The starting design was a 91-residue helical minibinder that rested against the ThiamineS protein of Desulfurococcus, mainly through its fifth helix. All structures and outcomes here came from computational prediction, and none was measured experimentally.

Target sequence: MIKVKVVFIGIIAEAIGTHIEEYSIQENTRLNELLDVIAEKHPFLQEILRNIPLINTYVNGRHVDLNHVLEDNDEVIIAPPFFEGG

Starting design: SSPKLEEIRRKIKEKGVYPGLLDKLVELVSKFGKDPEEVVVEVTEKLLEMPDASSEEIEEVVREHLEEEPSEETLIIIAQHFFVIVLALRQ

The two are predicted to dock like this:
């Protein structure tokens, strides 16, 4: 098990009511798999992600893609784009 | 708080949205007019009638209900809060 810190930005943080959470996940977990774990804890986040498809994700301050493999003590930032709803 | 605003709060909470998002929206709107709770209710009700509204259409509805003009960035933030609320109410 590894620990990762997830920081939520903007409307995402406002919608779920917290700016930061810690997750215990298996070694070799990819970022897209972590997003699924987060969505299980915060079900409405999945509806937001379906309707705001250009989420920016960062690990330790670097923009990463969804296949990025997470490491122990990583800091994951999940941020919305500018508003593009509709 | 008005009865309509409290109904919105309960409904979004039932859908898994943090209800403080509504309080933040009221606070944001209050910077641009005197009746922020009425504005929040009226814009929400209008947007519920517009299921296919674009982001630009949402922003225009918001702007039409404000007494003072926000910056473009602030208008986008306000519109995002309305979008999430309306999305929750449609679920």
């Amino acid at each position: 098990m590894i620990k990762v810190k997830v920081v939520f930005i903007g409307i995402i943080a406002e919608a779920i009511g917290t700016h930061i959470e810690e997750y215990s996940i298996q070694e070799n977990t990819r970022l897209n798999e972590l997003l699924d774990v987060i969505a299980e804890k915060h079900p409405f986040l999945q509806e937001i992600l379906r309707n705001i498809p250009l989420i920016n994700t960062y690990v330790n301050g670097r923009h990463v893609d969804l296949n990025h493999v997470l490491e122990d003590n990583d800091e994951v930032i999940i941020a919305p784009p500018f508003f593009e709803g509709g | 708080s008005s009865p309509k605003l409290e109904e919105i709060r309960r409904k979004i909470k039932e859908k898994g949205v943090y209800p403080g998002l509504l309080d933040k929206l009221v606070e944001l709107v209050s910077k641009f007019g005197k009746d922020p709770e009425e504005v929040v209710v009226e814009v929400t009700e209008k947007l519920l009638e517009m299921p296919d509204a674009s982001s630009e259409e949402i922003e225009e509805v918001v702007r039409e209900h404000l007494e003072e003009e926000p910056s473009e960035e602030t208008l986008i933030i306000i519109a995002q809060h309305f979008f999430v609320i309306v999305l929750a109410l449609r679920q």

Along that helix, binder Gln80, His81 and Val84 met target Ile11, while binder Phe83, Leu87, Ala88 and the terminal Gln91 covered target Phe44, Glu47, Asn51 and Ile52 between them. Nearby, binder Val17 touched target Phe44, and binder Tyr18 and Leu21 lay along target Glu14 to Gly17. Each trial placed replacements in the template, the best design up to that point, and was compared with it.

## Trial 1

The binder received p.Ser55Leu + p.His81Phe. Ser55, in the fourth helix, had no stable contact, and His81 lay against target Ile11. The variant was a better predicted binder and became the template. Phe81 reached target Ile11 and Glu14, and binder Lys24 gained a salt bridge to Glu14. Leu55 made no lasting contact, so a more hydrophobic ring over Ile11 was the likelier contributor, although it was not tested alone.

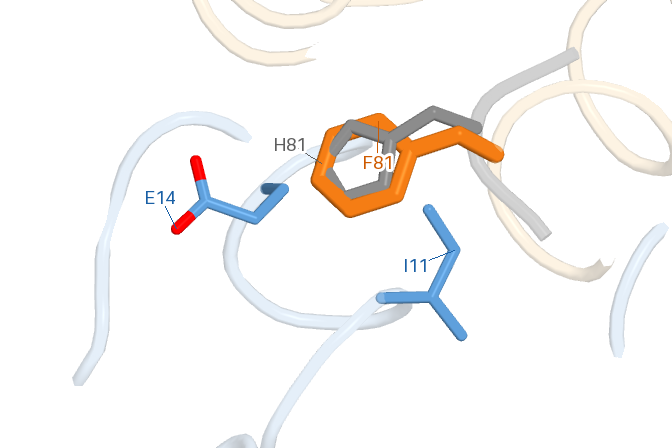
Binder p.His81Phe beside target Ile11 and Glu14, with the old side chain gray, the new one orange and target residues blue. The close-ups each come from a single predicted structure, whose polar contacts are dashed; the text counts only contacts that most of the models share.

## Trial 2

In p.Phe83Tyr + p.Gln91Gly, the outgoing binder ring had rested on target Asn51 and Ile52, and the glutamine on target Glu47. This design ranked lower and was dropped. Tyr83 lay against target Phe82 instead, and Gly91 held no contact. Binder Leu87 gained target Ile48, but both it and Ala88 lost target Phe44, suggesting that the end of the helix sat less well.

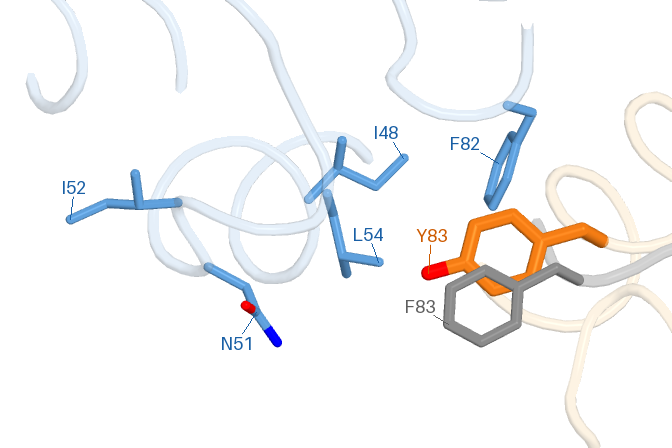
Binder p.Phe83Tyr near target Asn51, Ile52 and Phe82.

## Trial 3

The pair p.Glu73Arg + p.Phe83Leu altered the fifth helix, where Glu73 had no regular partner and Phe83 covered target Asn51 and Ile52. The replacements were predicted to stabilize the complex, and both entered the template.

Binder Arg73 packed against target Phe82 and hydrogen-bonded to the backbone of target Phe83, which binder Ile77 now also touched. Leu83 only grazed Asn51 and Ile52, and binder Leu87 lost target Phe44 and Glu47. The added grip on the target's C-terminal loop, which arginine's long hydrogen-bond-donating side chain could reach, may have outweighed those losses.

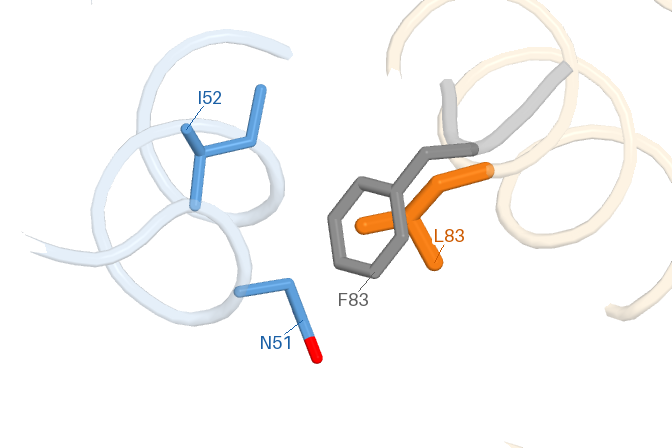
Binder p.Phe83Leu next to target Asn51 and Ile52.

## Trial 4

Two charges were introduced by p.Tyr18Lys + p.Val84Asp. Binder Tyr18, in a loop, had lain on target Ile16 and Gly17 and formed a backbone hydrogen bond with Ala15; Val84 had touched target Ile11. Predicted binding was far worse, and the template was kept. The variant could not be placed reliably. Burying aspartate against isoleucine would be costly, and losing the ring may have added to the penalty.

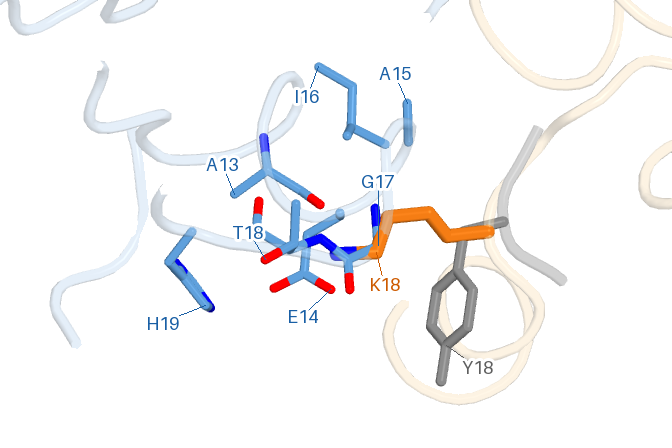
Binder p.Tyr18Lys, overlaid on the template's pose, near target Ala15, Ile16 and Gly17.

## Trial 5

The replacements p.Tyr18Phe + p.Leu21Met involved the same loop tyrosine and a second-helix leucine that touched target Ile11, Glu14 and Ala15. The design ranked much lower and was discarded. Phe18 preserved the tyrosine's contacts, including the backbone bond, while Met21 retained Glu14 and Ala15 but not Ile11. Methionine's flexibility or the missing hydroxyl may have mattered, but the contacts did not explain so large a fall.

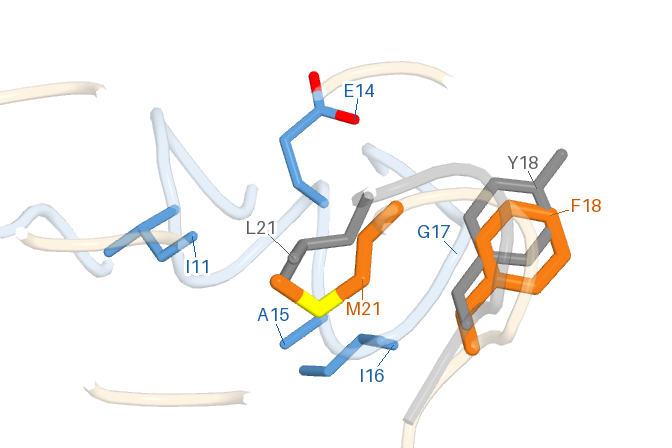
Binder p.Tyr18Phe + p.Leu21Met along target Ile11 and Glu14 to Gly17.

## Trial 6

With p.Ile77Ala + p.Val84Ile, one side chain in the fifth helix shrank and another grew. Ile77 had rested on target Phe82, Phe83 and Glu84, and Val84 on target Ile11. The result, a much poorer predicted binder, was not retained. Ile84 extended to target Phe44 and Ile48 as well as Ile11, but Ala77 lost hold of the target. Alanine was probably too short to support the C-terminal loop, and isoleucine may have crowded its site.

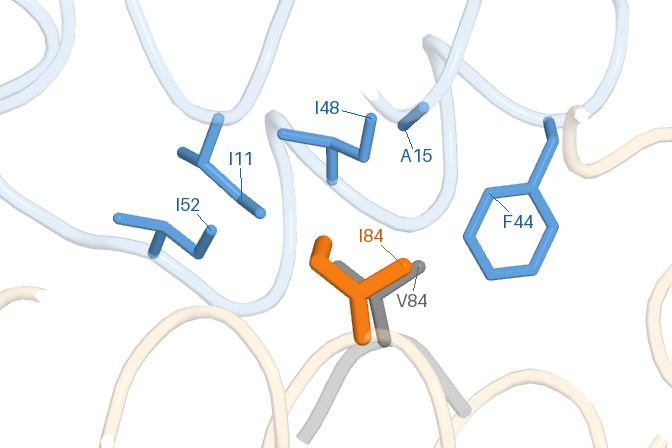
Binder p.Val84Ile among target Ile11, Phe44 and Ile48.

## Trial 7

Both binder residues altered by p.Leu21Phe + p.Phe81Asn had contacted target Ile11 and Glu14, with Leu21 also reaching Ala15. The pair was predicted to destabilize the complex severely and was rejected. No dependable binding arrangement emerged. Small, polar asparagine would cover Ile11 poorly, and a ring at position 21 may not have fitted the space left by leucine.

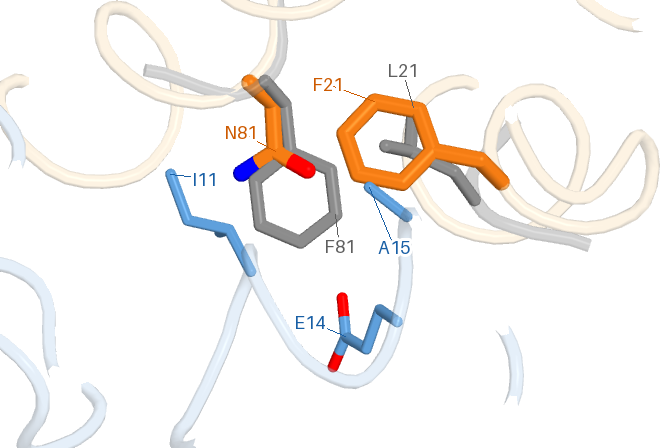
Binder p.Leu21Phe + p.Phe81Asn facing target Ile11, Glu14 and Ala15.

## Trial 8

The combination p.Leu21Arg + p.Gln80Tyr again changed the leucine over target Ile11, Glu14 and Ala15, together with a glutamine bordering Ile11. It ranked far below the template, which stayed in place. The variant's position on the target was uncertain. Although arginine could in principle pair with Glu14, its charge beside Ile11 and Ala15, or the bulk of tyrosine, may have disrupted packing.

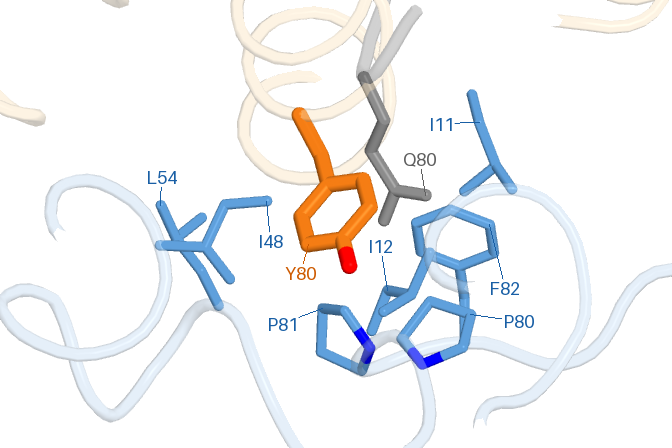
Binder p.Gln80Tyr near target Ile11, Ile12 and Pro80 to Phe82.

## Trial 9

In p.Phe81Tyr + p.Gln91His, a hydroxyl was added to the binder ring on target Ile11 and Glu14, and histidine replaced the glutamine then touching target Phe44 and Glu47. The variant was predicted to bind much worse and was set aside. Tyr81 kept both partners, but His91 had none, and binder Tyr18 lost target Ile16. A poorly accommodated hydroxyl or a loosened terminus could have been responsible.

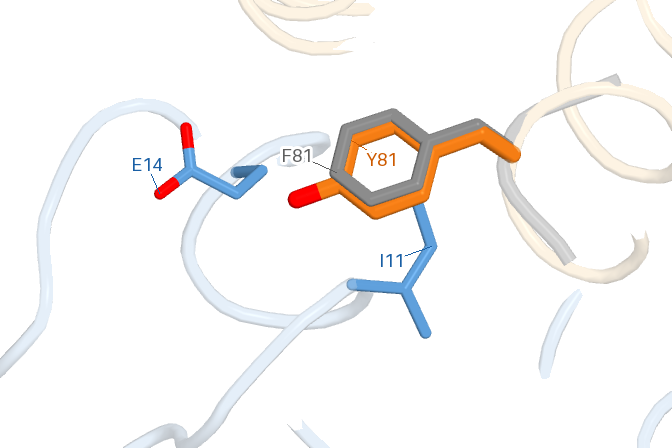
Binder p.Phe81Tyr against target Ile11 and Glu14.

## Trial 10

Larger side chains came with p.Gly16Leu + p.Val84Lys. Binder Gly16, in a loop, had only brushed target Ala15 and Phe44, while Val84 sat on target Ile11. This was a far poorer predicted binder and went no further. No convincing complex was obtained. Lysine would bring charge into a hydrophobic patch, and leucine may have obstructed a close approach that glycine allowed.

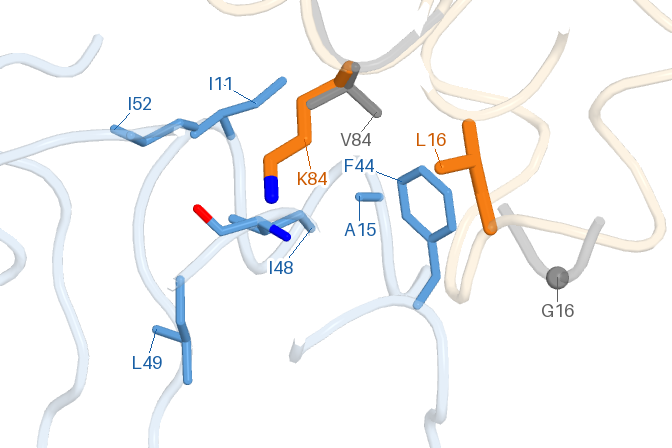
Binder p.Gly16Leu + p.Val84Lys, overlaid on the template's pose, near target Ile11, Ala15, Phe44 and Ile48.

## Trial 11

Adjacent binder residues were changed by p.Gln80Phe + p.Phe81Leu. Both had touched target Ile11, and Phe81 also met Glu14. The design ranked far lower, leaving the template unchanged. Its placement was unreliable even though both new side chains were hydrophobic, which suggested that shape, or the glutamine's polar group, also mattered here.

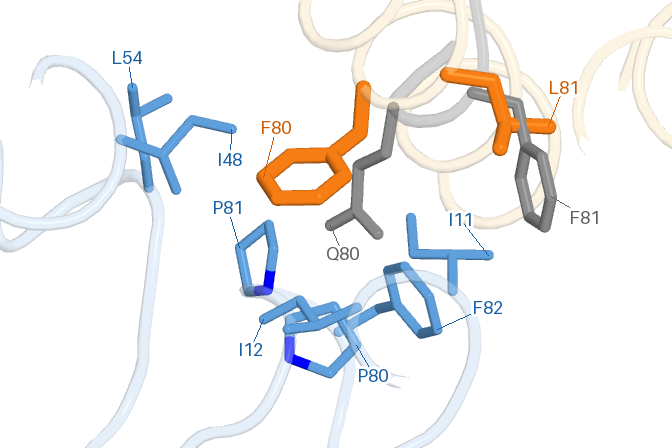
Binder p.Gln80Phe + p.Phe81Leu near target Ile11, Ile12 and Pro80 to Phe82.

## Trial 12

The pair p.Gln80Leu + p.Val84Met replaced two binder residues resting on target Ile11. It was predicted to destabilize the complex greatly and was not adopted.

Leu80 touched target Ile11 and Pro81, and Met84 reached Ile11, Ile12 and Ile48. Binder Leu87 gained target Glu47 and Ile48, and Gln91 gained Pro43. However, binder Tyr18 lost target Ile16, Ile77 lost Phe83, and Phe81 lost Glu14. Extra bulk at the centre may have shifted the binder away from its flanking contacts.

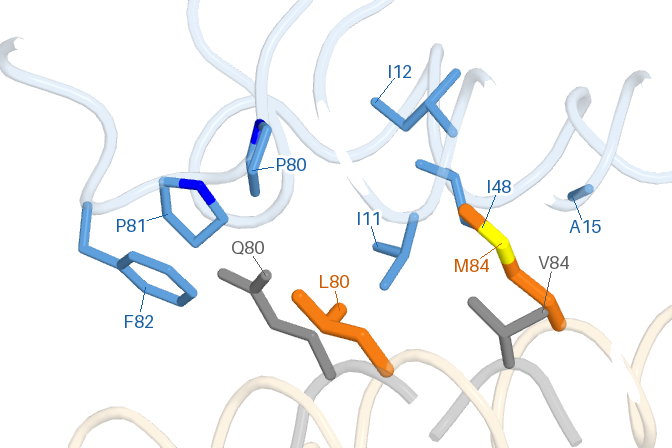
Binder p.Gln80Leu + p.Val84Met among target Ile11, Ile12, Ile48 and Pro81.

## Trial 13

The replacements p.Ile77Met + p.Phe81Ala affected the binder isoleucine on target Phe82 to Glu84 and the ring on target Ile11 and Glu14. Predicted binding became far worse, and neither was kept. The variant had no well-defined position on the target. Removing the ring probably left Ile11 poorly covered, although methionine's share of the loss could not be separated.

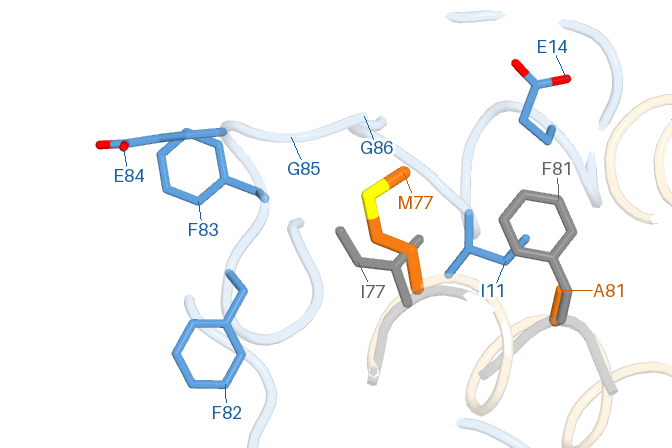
Binder p.Ile77Met + p.Phe81Ala near target Ile11, Glu14 and Phe82 to Glu84.

## Trial 14

In p.Glu68Gly + p.Val86Ile, neither the binder's loop glutamate nor its fifth-helix valine had been in regular contact with the target. The design ranked higher and became the template. The new residues likewise made no lasting contact, but binder Leu87 regained target Phe44. Any benefit was presumably indirect, perhaps through loop flexibility or the binder's internal packing.

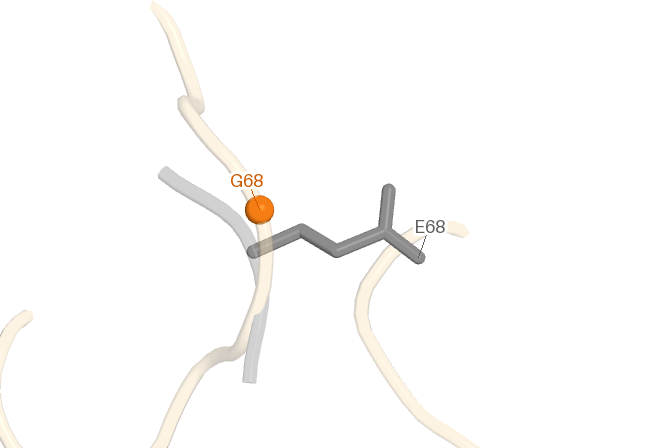
Binder p.Glu68Gly, with no target residue close enough to be drawn.

## Trial 15

The binder next received p.Leu55Gln + p.Arg73Glu. Leu55 had lightly touched target Pro53, and Arg73 had hydrogen-bonded to the backbone of target Phe83. The variant was a poorer predicted binder and was dropped. Gln55 held no contact, and Glu73 touched target Phe82 without the hydrogen bond. Glutamate's side chain cannot normally donate one, so the result was consistent with a contribution from arginine in trial 3.

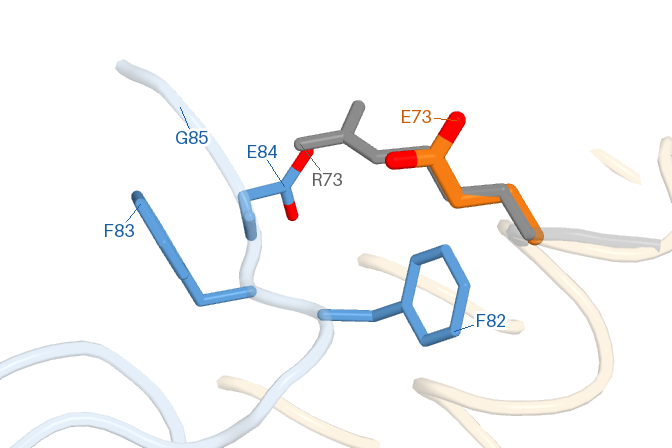
Binder p.Arg73Glu beside target Phe82 to Gly85.

## Trial 16

Two charges were removed by p.Asp52Asn + p.Arg90Gln, in a binder loop and the fifth helix respectively, neither with a stable target partner. The ranking was essentially unchanged, and the template was retained. Asn52 and Gln90 did not engage the target either, which probably explained the tolerance.

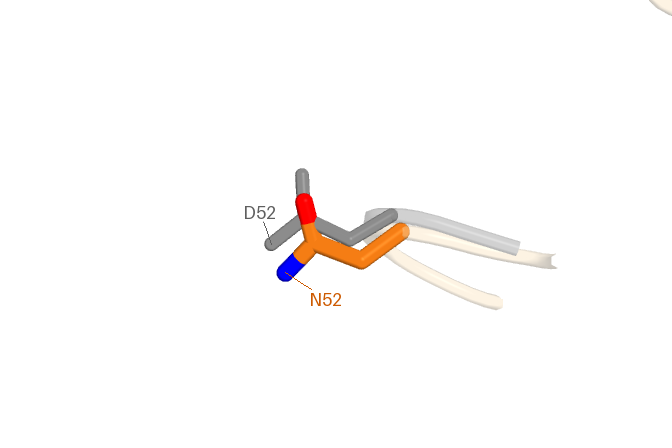
Binder p.Asp52Asn, with no target residue within drawing range.

## The final design and the target's preferences

The best design was that of trial 14, carrying p.Ser55Leu + p.Glu68Gly + p.Glu73Arg + p.His81Phe + p.Phe83Leu + p.Val86Ile. It was a far better predicted binder than the start, with a confidently modelled interface.

Final design: SSPKLEEIRRKIKEKGVYPGLLDKLVELVSKFGKDPEEVVVEVTEKLLEMPDASLEEIEEVVREHLEGEPSERTLIIIAQFFLVIILALRQ

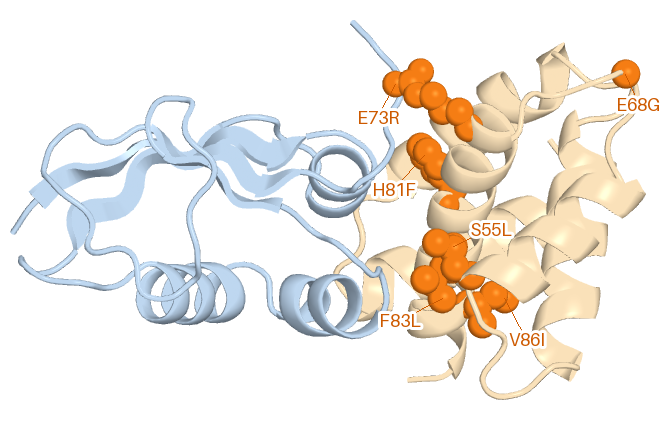
The final complex, with the target pale blue, the binder pale orange and side chains differing from the start as orange spheres.

Because replacements came in pairs, preferences at single positions remained inferences. The predictions favored close-fitting cover of the target's hydrophobic patch at Ile11, Phe44 and Ile48: phenylalanine at binder position 81, a compact valine at 84, and Val17, Leu87, Ala88 and Gln91 around Phe44. Along target Glu14 to Gly17, they favored binder Tyr18 with its backbone hydrogen bond, leucine at 21 and room left by Gly16. Leucine served at binder position 83, beside target Asn51.

At the target's Phe82 and Phe83, the predictions favored branched hydrophobic side chains, binder Ile76 and Ile77, together with hydrogen bonds to the target backbone. In the final model, binder Arg73 bonded to Phe83 and Gln80 to Phe82.

They disfavored charge or added bulk at binder position 84, hydrophobic or aromatic substitutes for Gln80, and smaller or more polar residues at 81. Every variant altering Leu21 or Ile77 also ranked far lower, so the predictions favored keeping these shapes over simply adding hydrophobic contact.